# Redesigning a minibinder for a DUF7683 protein

A phenylalanine sits on a loop of the target, a DUF7683 domain-containing protein from Bacteroidota, where it meets nonpolar side chains from a helical minibinder. The wider site is rich in tyrosines and glutamates.

Target sequence: MKRYTIENLLRVDKCILEFAKESEEFIREFRINEISLETLKTIFVSEPNDDELYLSYGINELQAETINKNLNTQIEFDFGKFEYYFQQYGEYKEIEKASL

Starting binder sequence: MKNEYEGMSLWQRITYMQNLIQRKIQKIKDKELKEEFKEELKELVREAGPLIREALKRKKGSAREAMEEFLEELEELLEEIEEVLEEEKKERKR

The predicted pose of the binder on its target:
């Protein structure tokens, strides 16, 4: 049963995903909505026909530095322990929750 | 080759699969199918975040199962795309 539909889509959030290298567990996400898509396209080399950057993009140390220059609150990257990816996620309405 | 894929972490596989699917979609000659697959990929990607977040809220508190489900959906999409590409090759060959 699919609860996330285009009709329920409120917005798309720009996120940086942090994963532990050893366990592969998802640790946390950082929302970077204050950085424009135009700016992000100067940081990432997009795949063909991915003008919206909807795919997942790995983040290296130089890209992380550039991202931090565009943020009010710095992200503490630790590439020794973690891997980082850029991914845009949908934010959806919770209205279909019929039971409490 | 699958050898590189097998050495990847789970999210590396997800990233690899998204990029592979995108490149395969570009090879589809049927413009309507190409656009339909592109929209399907975008939908899967947009839905991954909420599904992962919901998995973390549950009693077990791990996103691994949700990420594995996301990868499985991507693998299924790739299979559909490869079938279309194979059919298009057969029609050219006659």
């Amino acid at each position: 049963m699919k609860r996330y539909t285009i009709e329920n889509l409120l917005r798309v959030d720009k996120c940086i995903l942090e994963f532990a290298k050893e366990s592969e567990e998802f640790i946390r996400e950082f929302r970077i909505n204050e950085i424009s898509l135009e700016t992000l396209k100067t940081i990432f080399v997009s795949e063909p026909n991915d003008d919206e950057l909807y795919l997942s993009y790995g983040i290296n140390e130089l890209q992380a530095e550039t991202i931090n220059k565009n943020l009010n609150t710095q992200i503490e990257f630790d590439f020794g322990k973690f891997e980082y990816y850029f991914q845009q996620y949908g934010e959806y309405k919770e209205i279909e929750k019929a039971s409490l | 080759m699958k050898n590189e894929y097998e050495g990847m972490s789970l999210w590396q596989r997800i990233t690899y699969m998204q990029n592979l699917i995108q490149r395969k979609i570009q090879k589809i000659k049927d413009k309507e199918l190409k656009e339909e697959f592109k929209e399907e990929l975008k939908e899967l990607v947009r839905e991954a975040g909420p599904l992962i977040r919901e998995a973390l809220k549950r009693k077990k508190g791990s996103a691994r199962e949700a990420m594995e489900e996301f990868l499985e959906e991507l693998e299924e999409l790739l299979e559909e795309i490869e079938e279309v590409l194979e059919e298009e090759k057969k029609e050219r060959k006659r």

All structures and effects described here come from computation, not from experiment. Each candidate makes one mutation in the parent, the best binder so far, and is compared with it.

## 1. L10->V

Q: In helix 1, binder L10 hydrogen bonds through its backbone to target E24. What does valine do here?

A: The modelled interaction is about as strong as before. Valine only grazes E24, which suggests that the backbone bond contributes little.

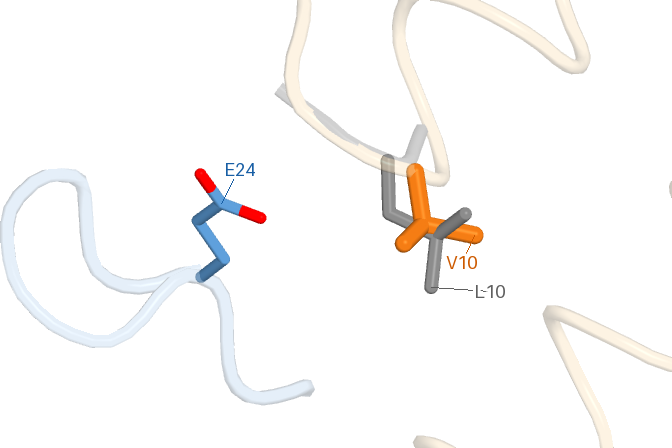
L10->V beside target E24, with the old side chain in gray, the new one in orange and the target residue in blue. In every panel, a dashed line is a polar contact in that particular model; the discussion ignores those that don't recur across predictions.

## 2. L51->I

Q: Binder L51, in helix 2, rests against target Y4. How does its isomer isoleucine compare?

A: Predicted binding holds level. Isoleucine scarcely reaches Y4, while binder V45 and S62 lose their contacts with target Q87 and E25, respectively. None of these contacts seems essential.

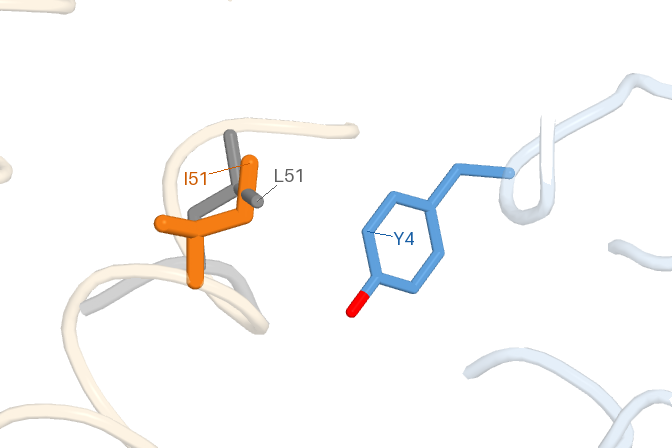
L51->I with target Y4.

## 3. L10->F

Q: What if binder L10, with its backbone bond to target E24, becomes a bulky phenylalanine?

A: The complex is predicted to be about equally stable. The ring hardly meets E24, and binder Q12 loses its hydrogen bond to target E83. Taken with valine, this suggests that size matters little here.

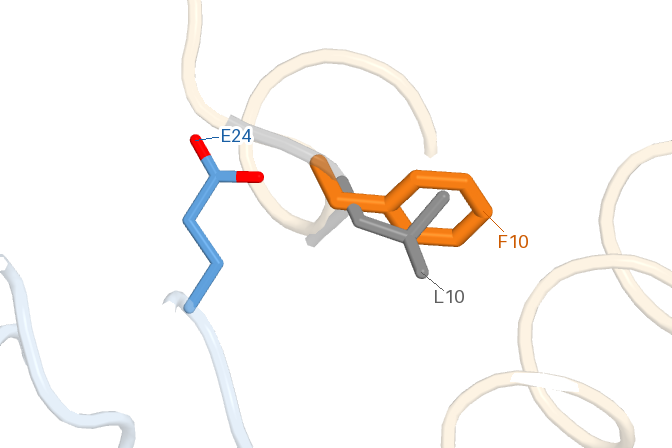
L10->F with target E24.

## 4. T15->A

Q: Binder T15, in helix 1, lies against target S56 and hydrogen bonds to it. What follows when alanine removes the hydroxyl?

A: Little changes in predicted affinity. Alanine fits against target S56 and Y85, and several other contacts shift. The hydroxyl appears dispensable.

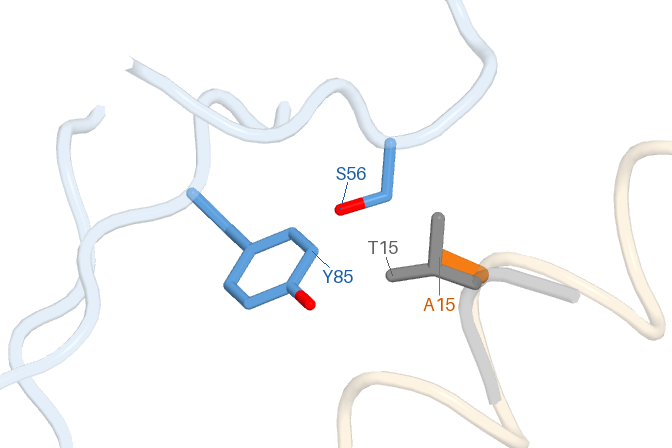
T15->A with target S56 and Y85.

## 5. T15->D

Q: Aspartate brings a negative charge to the spot where binder T15 bonds to target S56. How does this candidate fare?

A: It is predicted to bind far more weakly. Aspartate keeps the bond and touches target S56 and Y85, but binder L10 and L51 lose their contacts with target E24 and Y4. Since alanine is tolerated, the likely cost is shielding a charge from water with no positive partner.

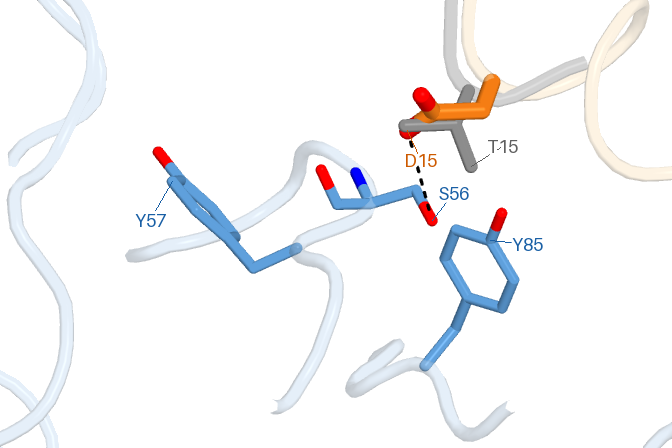
T15->D with target S56, Y57 and Y85.

## 6. N19->H

Q: The parent is still the starting design, whose N19, in helix 1, leans on target E47. What is the effect of histidine?

A: The mutation is predicted to stabilize the complex, and this candidate becomes the parent. Histidine hydrogen bonds to target E47 and the backbone of S56, and lies against E47, L55 and Y57. Its ring probably helps by combining polar atoms with a broad packing surface, although contacts also change elsewhere.

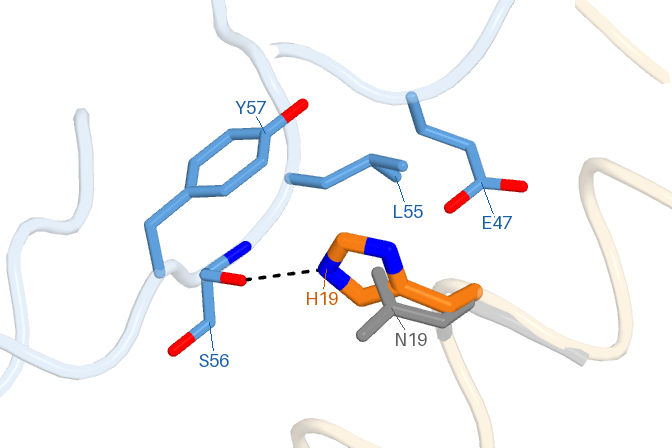
N19->H with target E47, L55, S56 and Y57.

## 7. K42->R

Q: Binder K42, in helix 2, forms a salt bridge with target E52 and lies against Y54. What happens with arginine?

A: The modelled interaction stays much the same. Arginine keeps the Y54 contact but loses the bridge. New salt bridges from binder E43 and E54 to target K2 and R3 may compensate.

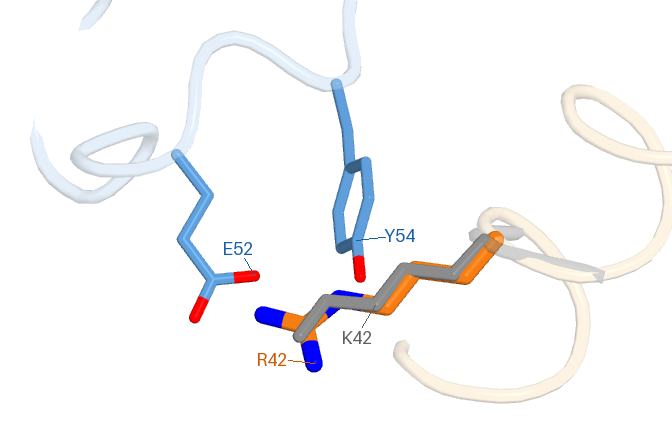
K42->R with target E52 and Y54.

## 8. A63->S

Q: Binder A63, in helix 3, touches the target's loop phenylalanine, F26. What does adding a hydroxyl do?

A: Predicted stability is essentially unchanged. Serine keeps that contact and hydrogen bonds to target E25 and the F26 backbone, while binder R64 loses its salt bridge to E25. Gain and loss may cancel.

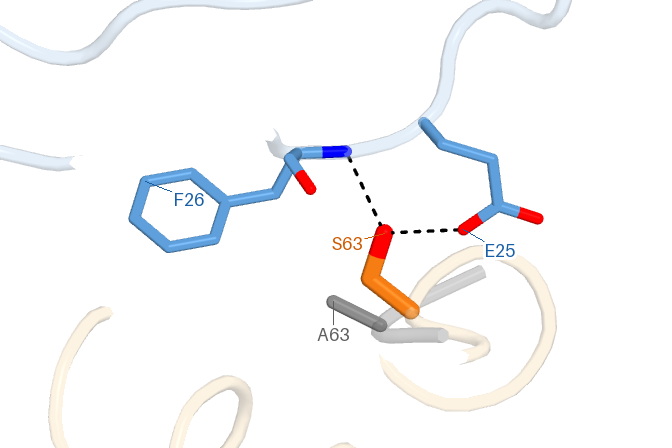
A63->S with target E25 and F26.

## 9. Q22->R

Q: From helix 1, binder Q22 hydrogen bonds to the backbone of target P48 and N49 and touches L55. How does arginine compare?

A: It is predicted to bind about as tightly. Arginine bonds to the N49 backbone and rests on N49 and L55. Its charge finds no salt bridge, so it probably just fills glutamine's role.

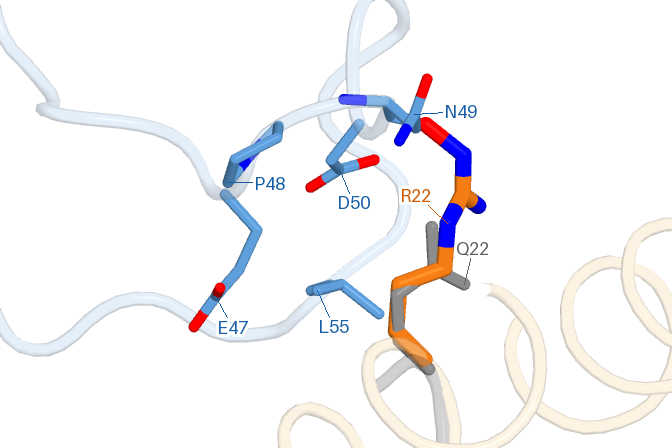
Q22->R with target P48, N49 and L55.

## 10. E54->Q

Q: Binder E54, in helix 2, touches target Y4 in the starting design but has no lasting contact in the parent. What if its charge is removed?

A: Modelled binding barely moves. Glutamine likewise finds no regular partner, which may explain the result. Elsewhere, binder R64 loses its bridge to target E25.

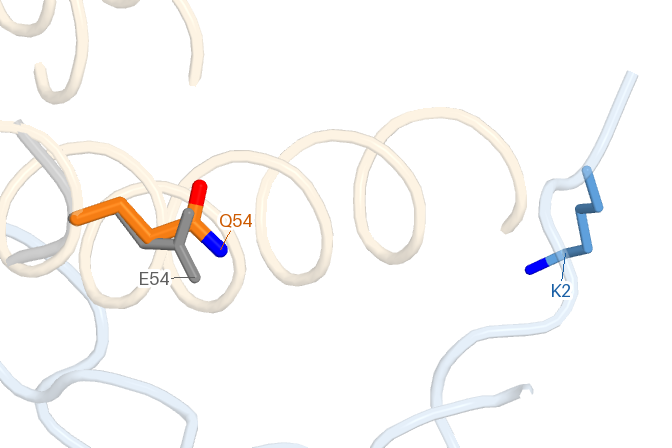
E54->Q with target K2.

## 11. K42->A

Q: What comes of trimming binder K42, which pairs with target E52 and rests on Y54, to alanine?

A: The candidate roughly matches the parent in predicted affinity. The salt bridge goes and Y54 is only brushed, while binder E54 engages target R3 and Y4. As with arginine, the E52 bridge seems replaceable.

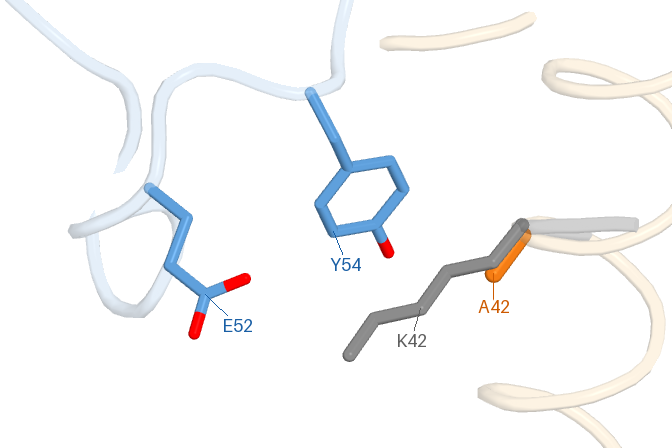
K42->A with target E52 and Y54.

## 12. H19->V

Q: Binder H19 hydrogen bonds to target E47 and the S56 backbone, and also touches L55 and Y57. What does nonpolar valine do?

A: The modelled interaction gets weaker, so the parent keeps histidine. Valine contacts only E47, as asparagine does in the starting design. Both results suggest that histidine's advantage lies in its reach and hydrogen bonds.

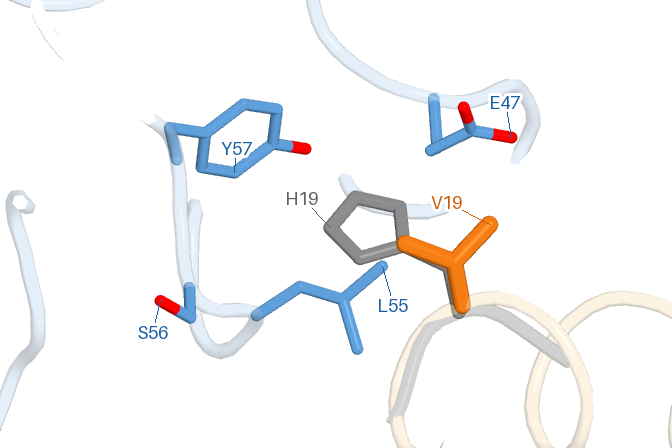
H19->V with target E47, L55, S56 and Y57.

## 13. P50->V

Q: Binder P50, within helix 2, sits against target Y4 and Y92. How does valine fare in its place?

A: No real difference in stability is predicted. Valine meets the same tyrosines, and binder R53 gains a contact with target Y89. The proline ring does not appear to be required.

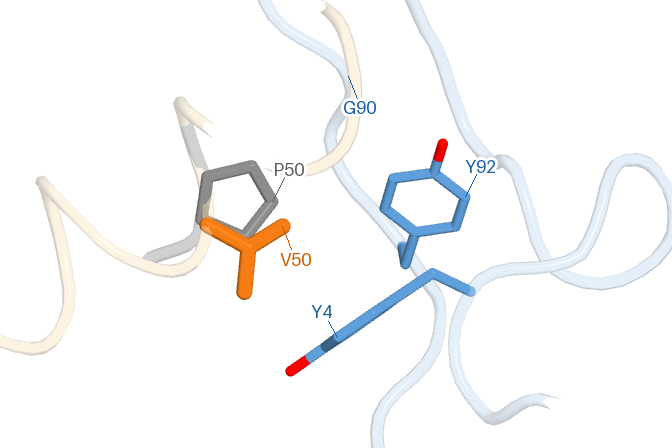
P50->V with target Y4, G90 and Y92.

## 14. P50->R

Q: What if binder P50, next to target Y4 and Y92, becomes a long, charged arginine?

A: Predicted binding remains near the parent's. Arginine keeps Y4, loses Y92 and approaches the like charge of target R3. Gains elsewhere, including a salt bridge from binder R46 to target E52, may offset these costs.

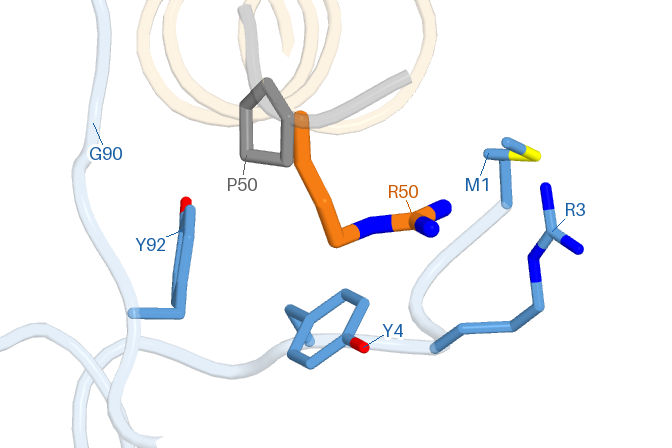
P50->R with target R3, Y4 and Y92.

## 15. Q26->I

Q: Binder Q26, in helix 1, touches target N49 and hydrogen bonds to it. What is the effect of isoleucine?

A: The mutation is predicted to be roughly neutral. Isoleucine gives up the bond and nestles against target P48 and N49, so packing may substitute for the polar contact.

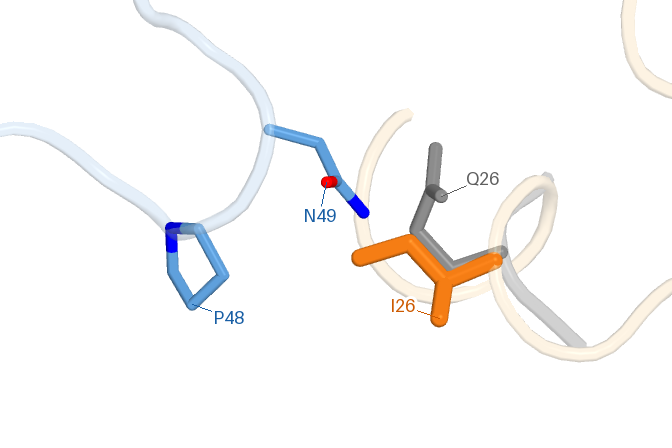
Q26->I with target P48 and N49.

## 16. R64->K

Q: Binder R64, in helix 3, forms salt bridges with target E24 and E25 and bonds to the S23 backbone. How does lysine compare?

A: The modelled complex is about as stable. Lysine keeps the S23 bond and touches the glutamates without bridging to them. Those bridges may be worth little, as is common where water competes.

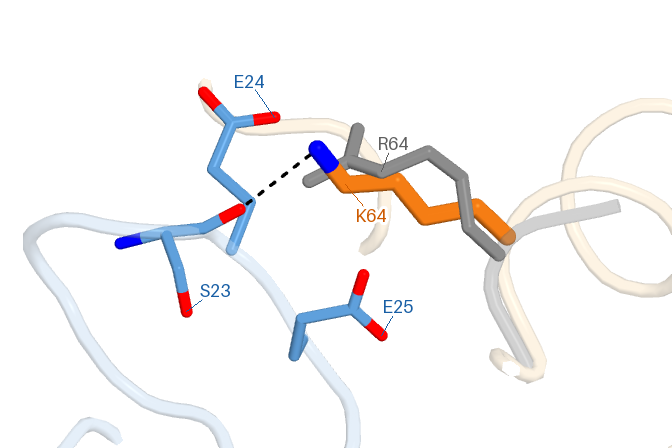
R64->K with target S23, E24 and E25.

## 17. R46->Y

Q: Binder R46, in helix 2, lies against target L9 and Y54 and shares a backbone hydrogen bond with G90. What happens with tyrosine?

A: This candidate is predicted to bind more tightly and becomes the parent. Tyrosine keeps those contacts and adds target V12 and Q88. Binder Q22 and L41 also engage target Y54, though some contacts elsewhere are lost. An aromatic ring probably suits this largely nonpolar patch better than a flexible, charged chain.

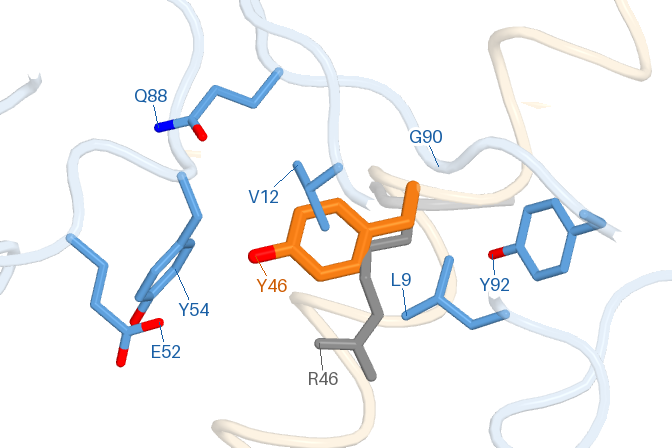
R46->Y with target L9, V12, Y54, Q88 and G90.

## The final design

The best design overall carries N19->H and R46->Y, and is predicted to bind far more tightly than the starting one.

Final sequence: MKNEYEGMSLWQRITYMQHLIQRKIQKIKDKELKEEFKEELKELVYEAGPLIREALKRKKGSAREAMEEFLEELEELLEEIEEVLEEEKKERKR

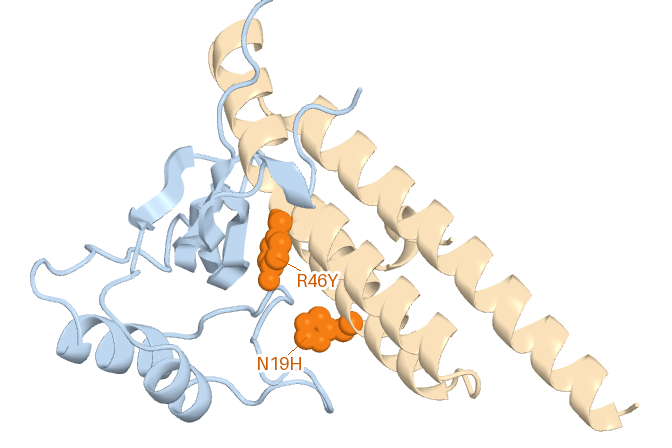
The final complex, with the target in pale blue, the binder in pale orange and the side chains from N19->H and R46->Y as orange spheres.

## What this target wants from a binder

The predictions favor rings at two binder positions. At 19, histidine hydrogen bonds to target E47 and S56 while reaching L55 and Y57. At 46, tyrosine covers target L9, V12, Y54 and Q88.

Around them, binder W11 packs against target L17, F19 and Y85, and binder I52 and L56 cover target F26. Binder Q18 bonds to target S56 and Q87, while binder R23 and R53 pair with target glutamates. These positions are not mutated, so their importance is inferred from the models alone.

Binder positions 10, 22, 26, 42, 50, 51, 54, 63 and 64 tolerate the mutations tried, and gaining or losing a polar contact there makes little predicted difference. The predictions favor a small, uncharged side chain at binder position 15. They argue strongly against aspartate there, and also against exchanging histidine for valine at 19.